# Reading a Nanobody Interface on an OB-Fold Protein

The site poses a mixed chemical problem: acidic and basic target residues crowd together, with glycines and greasy patches between them. A binder must match each charge with its opposite and still bury enough hydrophobic surface.

The target is Replication protein A 70 kDa DNA-binding subunit B/D first OB fold domain-containing protein, from Ziziphus jujuba. Proteins of the replication protein A family bind single-stranded DNA. The binder is a nanobody. Structures and outcomes alike are computed here; nothing is measured.

Target sequence: MVREVKLIKDIQAQQRGWTVKVVIIEKAMPRVSKSSPNKYQRLILADEEGNKIQATIYGGDIHIFRDTLIIGKNYYISNAWVKEIGAQYQIVQNNLQWTINGRTIVEEVTGDSEIIVPAVYNFVPFSRLHTYIDSLSHVDTT

Starting binder sequence: DVQLQASGGGSVQAGGSLRLSCVASQNISSFKSMGWYRQVPGSQRERVALIIDRITKYAGSVEGRFTISRDNAKNSIYLQMNNLKPEDSAVYYCRAVSDTRYWGQGTQVTVSS

Here is the predicted structure of the unmutated complex.
Amino acid sequence: MVREVKLIKDIQAQQRGWTVKVVIIEKAMPRVSKSSPNKYQRLILADEEGNKIQATIYGGDIHIFRDTLIIGKNYYISNAWVKEIGAQYQIVQNNLQWTINGRTIVEEVTGDSEIIVPAVYNFVPFSRLHTYIDSLSHVDTT
Amino acid sequence: DVQLQASGGGSVQAGGSLRLSCVASQNISSFKSMGWYRQVPGSQRERVALIIDRITKYAGSVEGRFTISRDNAKNSIYLQMNNLKPEDSAVYYCRAVSDTRYWGQGTQVTVSS
């Protein structure tokens, strides 16, 4: 059964099995935490209604998405990790954050096609252990 | 209460141009998203163009021919439609999103061969 495309506002914490069409609003340069050698990269995504969410890519996964998730382009995103965050960490009007990792499916929307297409099934090599994914402990964890 | 007033529709020959306007009753910088949609009778309303922050996006069928823009001082968004084709004939609606979705009334665009 083809999955329905949802809006950012319709995705709940820890929910799985969803697909959202987003545009990349911001993609920051990767940064290194003061308290650890782990890298992180912050993004801001929006759906077609302008609902926004912050997203973060950690560690080695930054390299996986280096050449995708380009500002101004549309993507179907599936299987990002969704968690609640405290108000002090919110950079948009949303109490949730997405973590984009090696299991996240990212497919560029091209032309006037708005279909969920064959590229949904595989975009990123998967054989990585992600021993440094501190997705639940943000680089500044207070 | 938000009101959107769309105007600028009309009849034009293929290859012609039209400019649609949509005036909002409140400051348009407060909207999360603004855009233009169109509908032919019996069909679903189709997205034509969007503005989200500084990003504009277009349906592939109109890319290169249509341009969405906004003027914050006039609380307006526009759709410049060039090189119009008969398949562009439809009722055009502006939409704005904030706490809820607001629709303007339609303006008819008719493109003859």

In the starting model, binder K32 packs against target G50 and hydrogen-bonds to N51, while S33 rests on E49. Binder R47, D53, R54 and R101 form salt bridges with target E48, K52, E26 and E49 respectively. Binder I52 and I55 pack on target G50 and G72. This design is the first current lead.

## Step 1: L50N with K57S

Problem: Both swaps sit in CDR2. Is the L50N and K57S variant worse at binding the target than the current lead?

Solution: No, it is predicted to be better. N50 grazes target E48 just as L50 does, but S57 hydrogen-bonds to target N74, which K57 only brushes. The pose shifts: I52 reaches target I25 and A46, while I55 leaves G72. A small polar serine probably suits N74, though the two swaps share the credit. Both are carried forward.

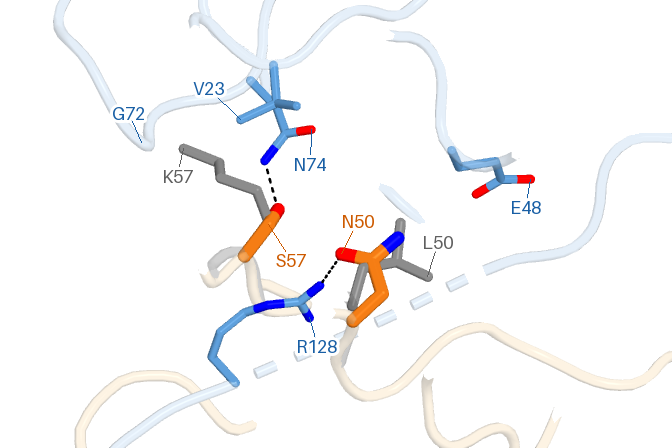
Close-up of L50N and K57S, with old side chains gray, new ones orange and target residues V23, E48, G72, N74 and R128 blue; the old binder is laid onto the new pose. Each close-up shows one of several predicted models, with close polar atoms joined by dashes; the text counts only contacts that most of the models share.

## Step 2: D53Q with R54S

Problem: Could D53Q and R54S, neighbors in CDR2, weaken the interaction with the target?

Solution: Yes, the pair likely weakens it. D53 forms a salt bridge with target K52; Q53 keeps only a hydrogen bond. Neither R54 nor S54 holds a steady target contact in these poses. Losing the negative charge opposite K52 is a plausible cause, but the swaps are not separated. The current lead keeps D53 and R54.

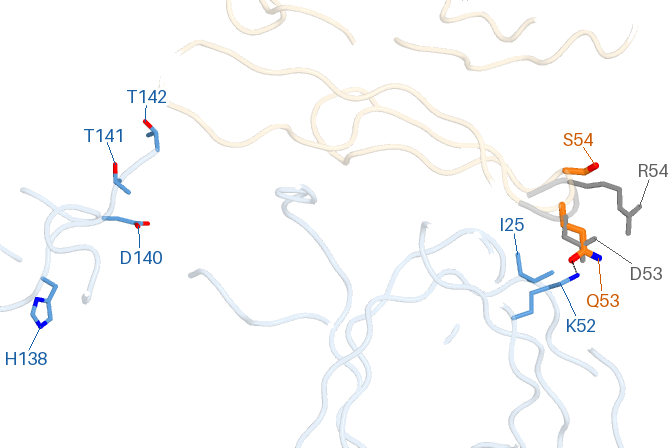
Close-up of D53Q and R54S, with target residues I25, K52, H138, D140, T141 and T142.

## Step 3: I52M with S57G

Problem: In CDR2, would I52M and S57G tighten or loosen the grip on the target?

Solution: Loosen it, by a wide margin in the prediction. In the current lead, I52 packs against target I25, A46, E48 and G50, and S57 hydrogen-bonds to N74. The variant has no reliably modelled placement, so its new contacts cannot be read and the cause stays open. The lead is unchanged.

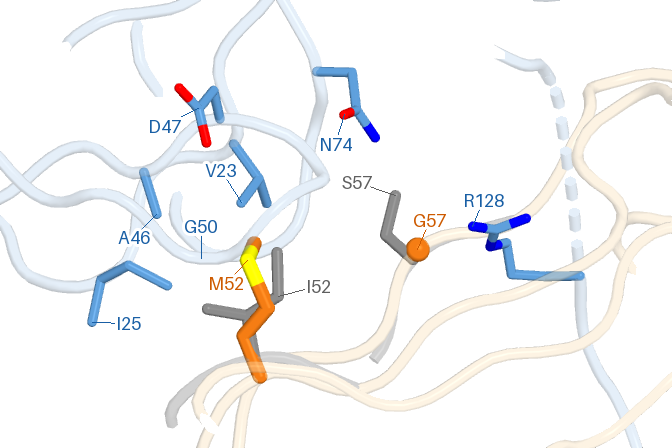
Close-up of I52M and S57G, with target residues V23, I25, A46, D47, G50, N74 and R128; the variant is laid onto the earlier design's pose.

## Step 4: I52M with A59R

Problem: I52M appears again, now beside A59R, also in CDR2. Would this variant hurt the binder's grip on the target?

Solution: Yes, it is expected to weaken binding greatly. I52 has the same four target neighbors as before, whereas A59 has no steady contact to lose. Once more the model cannot place the variant dependably. M52 is common to both pairs, but neither tests it alone. The lead stands.

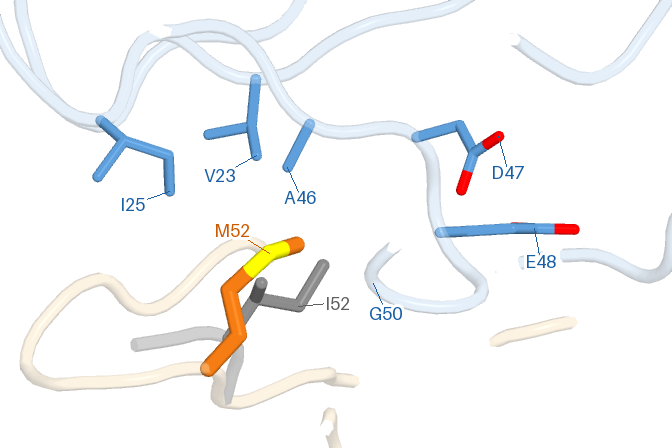
Close-up of I52M, with target residues V23, I25, A46, D47, E48 and G50; the variant is laid onto the earlier design's pose.

## Step 5: S33D with R54F

Problem: S33D is in CDR1 and R54F in CDR2. Is the interaction with the target likely to be reinforced by this pair?

Solution: No, it is likely undermined, and severely. The S33 side chain hydrogen-bonds to the backbone of target E48 and packs on E49; R54 makes no steady contact. The variant's pose is too uncertain to interpret. An aspartate near two glutamates probably invites repulsion, though F54 may share the blame. The lead keeps S33 and R54.

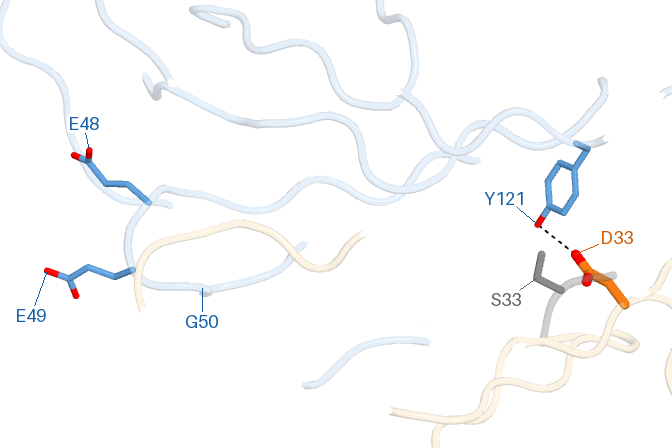
Close-up of S33D, with target residues E48, E49, G50 and Y121.

## Step 6: K32H

Problem: K32H changes a CDR1 residue. Might this variant be expected to bind the target more poorly?

Solution: Yes, much poorer binding is expected. K32 packs on target G50 and hydrogen-bonds to N51; H32 merely skims E49 and G50. The shifted pose does bring D53 against target K52, evidently without making up the difference. Histidine is shorter than lysine, which may explain the lost bond to N51. K32 stays.

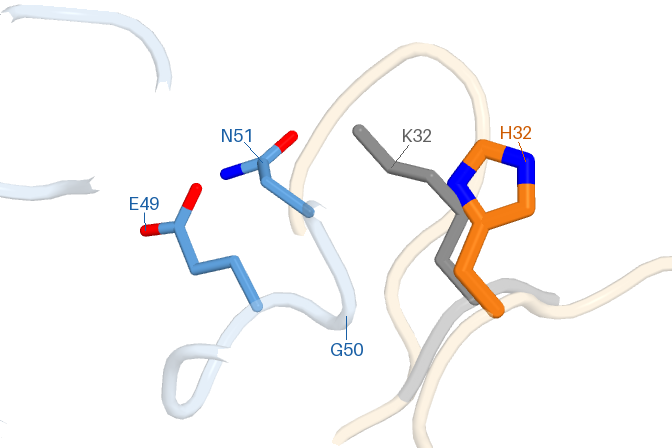
Close-up of K32H, with target residues E49, G50 and N51.

## Step 7: T56G

Problem: T56G strips a side chain from CDR2. Is this variant worse at binding the target than the current lead?

Solution: No, the prediction makes it better. T56 and G56 both touch target G72 only lightly. As the pose shifts, S57 gives up its hydrogen bond to target N74 and packs on V23 instead. These contacts do not clearly explain the gain. G56 joins the current lead.

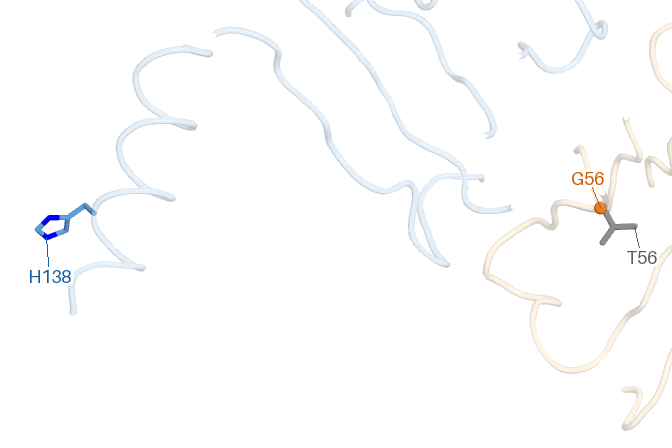
Close-up of T56G, with target residue H138.

## Step 8: I52L

Problem: I52L exchanges one greasy CDR2 side chain for another. Could it weaken the interaction with the target?

Solution: Yes, it likely weakens it a great deal. I52 packs on target I25, A46 and G50, but L52 packs on E48, and the binder adopts a different pose. The two side chains are similar in size and greasiness, so shape probably matters here too. I52 remains.

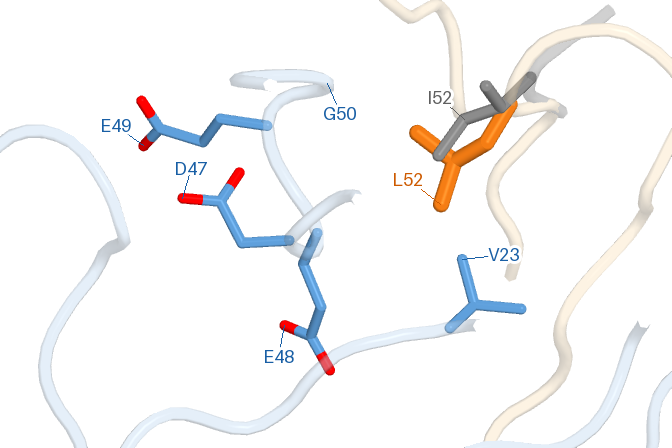
Close-up of I52L, with target residues V23, D47, E48, E49 and G50; the old binder is laid onto the new pose.

## Step 9: K32T

Problem: Back in CDR1, would K32T tighten or loosen the grip on the target?

Solution: Loosen it, according to the model. T32 still packs on target G50, and its side chain hydrogen-bonds to the backbone of E49, but K32's bond to N51 is gone. Threonine is shorter and uncharged, so it probably cannot stand in for lysine. The current lead keeps K32.

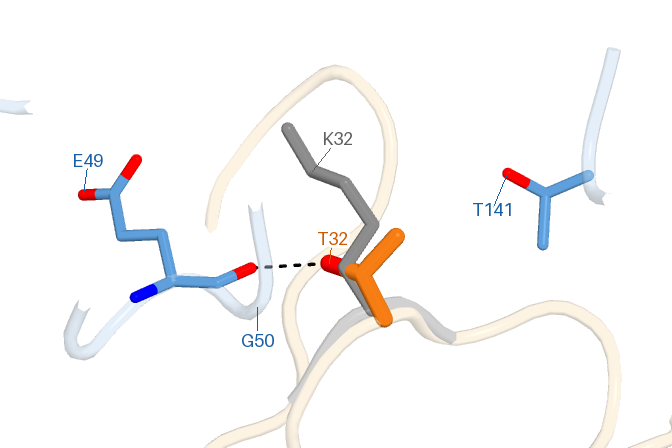
Close-up of K32T, with target residues E49, G50 and T141; the old binder is laid onto the new pose.

## Step 10: S33A

Problem: S33A removes a hydroxyl from CDR1. Would this variant hurt the binder's grip on the target?

Solution: No, it is predicted to improve it. S33's hydrogen bond to the E48 backbone disappears, and A33 only lightly meets target E48, E49 and G50. In the shifted pose, N50's side chain bonds to the E48 backbone and R95 forms a salt bridge with E49, while R47 loses its own with E48. The new polar contacts may outweigh the lost ones. A33 is carried forward.

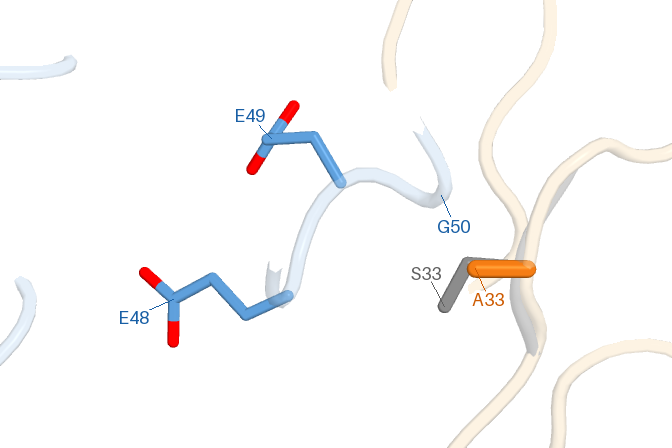
Close-up of S33A, with target residues E48, E49 and G50; the old binder is laid onto the new pose.

## Step 11: R101Y

Problem: R101Y lies in CDR3. Is the interaction with the target likely to be reinforced by it?

Solution: No, it is likely undermined, by a large margin. R101 packs on target E49 and forms a salt bridge with it; Y101 still packs there but offers only a hydrogen bond. N50's bond to the E48 backbone and R95's salt bridge with E49 also vanish. Neutral tyrosine probably answers glutamate less well than arginine does. R101 stays.

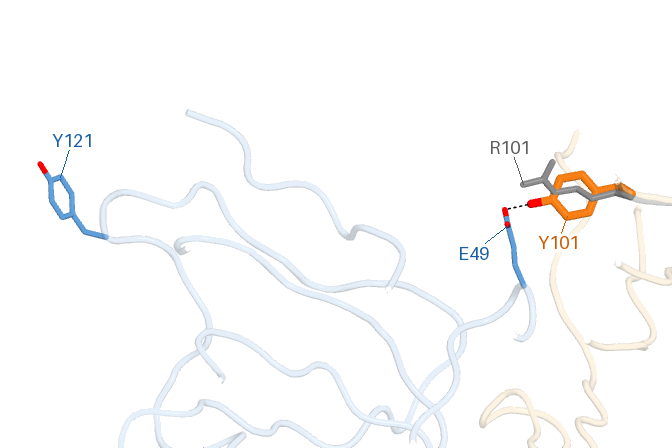
Close-up of R101Y, with target residues E49 and Y121.

## Step 12: S29D with I55F

Problem: S29D is in CDR1 and I55F in CDR2. Might this variant be expected to bind the target more poorly?

Solution: No; it should bind better, by prediction. I55 packs on target I25 and I71, while F55 covers V23, I25, I71, G72 and I116. Position 29 has no steady contact before or after. The shifted pose gives R47 a salt bridge with target D112 and sets I51 on V117, but I52 leaves I25 and A46, and N50 loses the E48 backbone. Phenylalanine's larger greasy surface is a likely help, though S29D is not ruled out. Both swaps enter the lead.

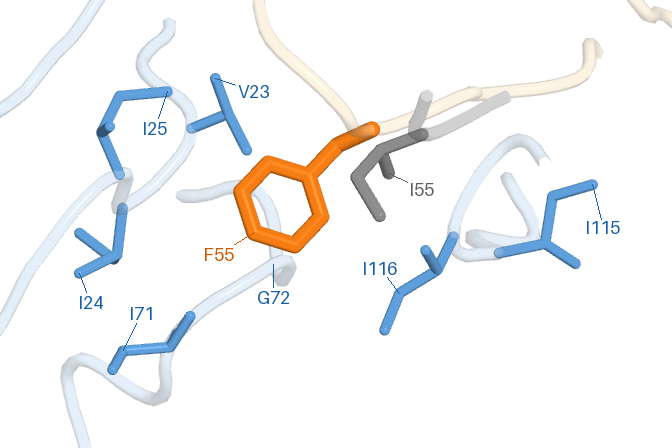
Close-up of I55F, with target residues V23, I24, I25, I71, G72, I115 and I116; the old binder is laid onto the new pose.

## Step 13: R54S with Y58F

Problem: Is the R54S and Y58F variant, changed twice in CDR2, worse at binding the target than the current lead?

Solution: Yes, it is predicted to be far worse. R54 now has a salt bridge with target E26, a side-chain hydrogen bond to the I25 backbone and a backbone pairing with V117; S54 has no steady contact. Y58 pairs by backbone with target S113 and packs on I115, whereas F58 just grazes E114. Short, uncharged serine probably cannot replace arginine, but the swaps are tested together. The lead is retained.

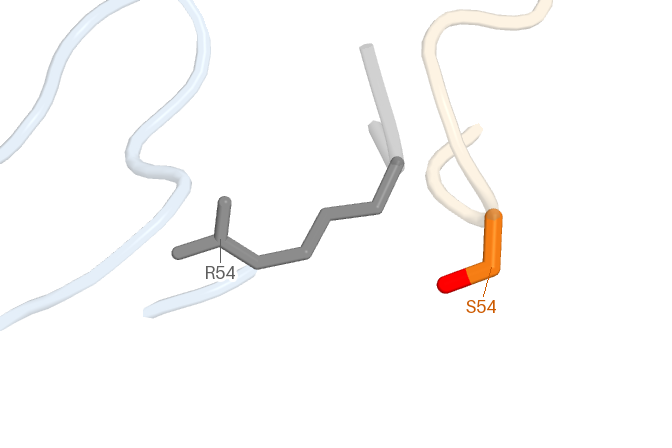
Close-up of R54S, with no target residue near enough to be drawn; the old binder is laid onto the new pose.

## Step 14: R54D

Problem: Could R54D, a reversal of charge in CDR2, weaken the interaction with the target?

Solution: Yes, it likely weakens it severely. All of R54's contacts with target I25, E26 and V117 go, and D54 makes none that last. R47 and N50 regain contacts with E48, yet I51, I52 and D53 lose V117, V23 and I25. A negative side chain is probably a poor match for E26. R54 stays in the lead.

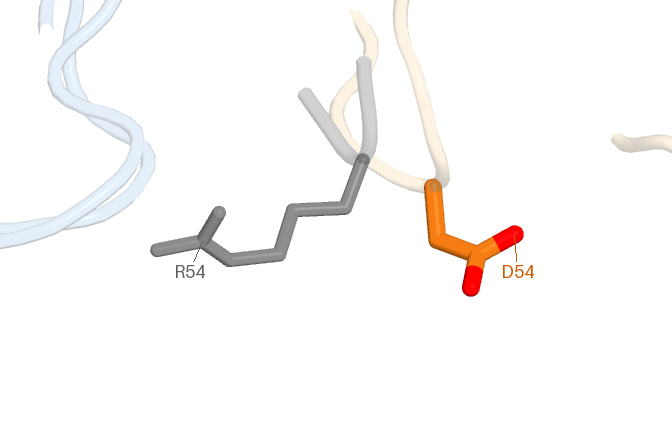
Close-up of R54D, with no target residue near enough to be drawn; the old binder is laid onto the new pose.

## Step 15: A33Q with G56I

Problem: Would A33Q in CDR1 and G56I in CDR2 tighten or loosen the grip on the target?

Solution: Loosen it, the model suggests. Q33 packs on target E49 as A33 does. I56 keeps G56's backbone hydrogen bond to I115 and adds packing on V117, but I51 loses V117 and I52 loses V23. Added bulk may disturb these neighbors; which swap matters more is unknown. A33 and G56 remain.

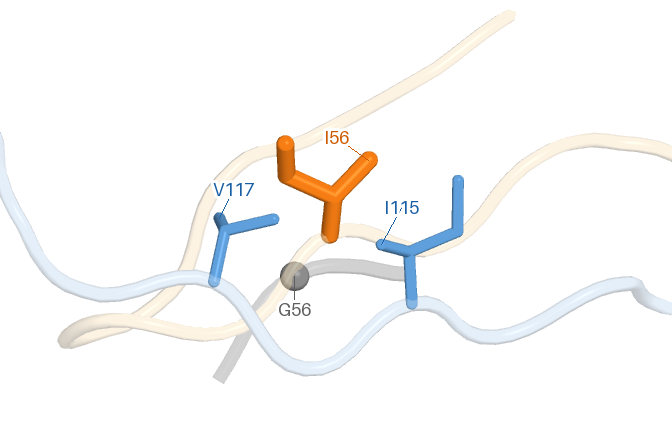
Close-up of G56I, with target residues I115 and V117.

## Step 16: Y58L

Problem: Would Y58L, in CDR2, hurt the binder's grip on the target?

Solution: No, it is expected to improve it. L58 keeps Y58's backbone hydrogen bond to target S113 and its packing on I115, and also packs on S113. Elsewhere, D29 hydrogen-bonds to and packs on target Y121, and R70's side chain bonds to the V117 backbone, while G60 loses a backbone bond to G111. Greasy leucine probably suits I115. L58 is carried forward.

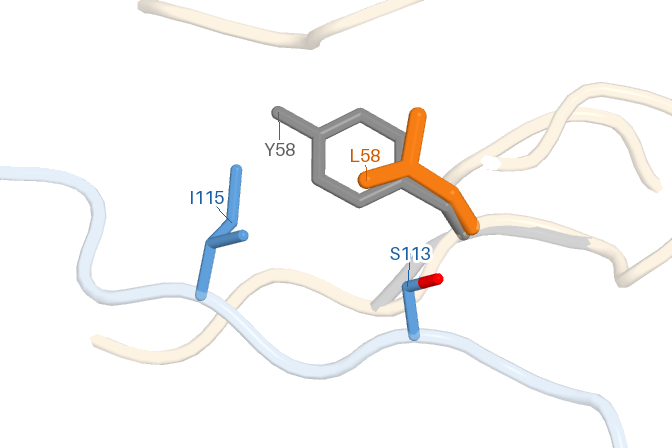
Close-up of Y58L, with target residues S113 and I115.

## The Overall Best Design

The best design is the lead after Y58L. It carries S29D, S33A, L50N, I55F, T56G, K57S and Y58L, and is predicted to be far better than the start.

Final binder sequence: DVQLQASGGGSVQAGGSLRLSCVASQNIDSFKAMGWYRQVPGSQRERVANIIDRFGSLAGSVEGRFTISRDNAKNSIYLQMNNLKPEDSAVYYCRAVSDTRYWGQGTQVTVSS

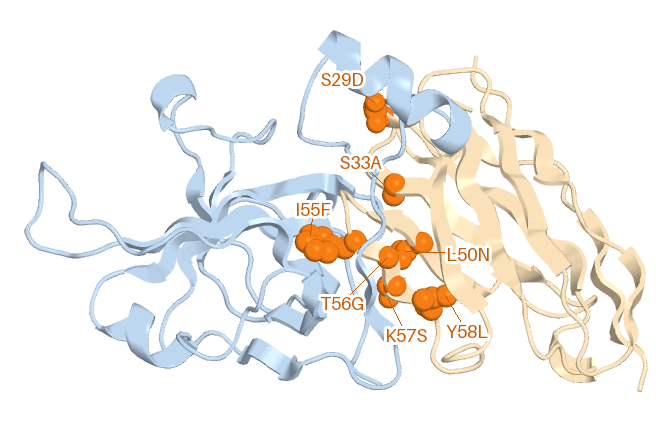
The whole final complex, with the target pale blue, the binder pale orange and the side chains that differ from the start shown as orange spheres.

## What This Target Wants from a Binder

The predictions favor basic side chains facing the target's acids: R54 toward E26, and R95 and R101 toward E49. D54 fares far worse on its own, as does Y101. At position 32, lysine is favored for its reach to N51, since both histidine and threonine lose that bond and rank lower. D53 suits target K52, though its replacement is tried only alongside R54S.

Greasy residues belong over the target's V23, I25, I71, I115 and I116. F55 and L58 fill this role, with F55's share of its gain unseparated from S29D. Position 52 favors isoleucine: leucine alone does far worse, and methionine fails in both pairs.

Small residues look best at 33 and 56. Alanine and glycine each help alone, while the bulkier Q33 and I56 do worse together. The model advises against acidic side chains near E26, E48 and E49, with the evidence clearest at position 54, and against assuming that one greasy residue can replace another.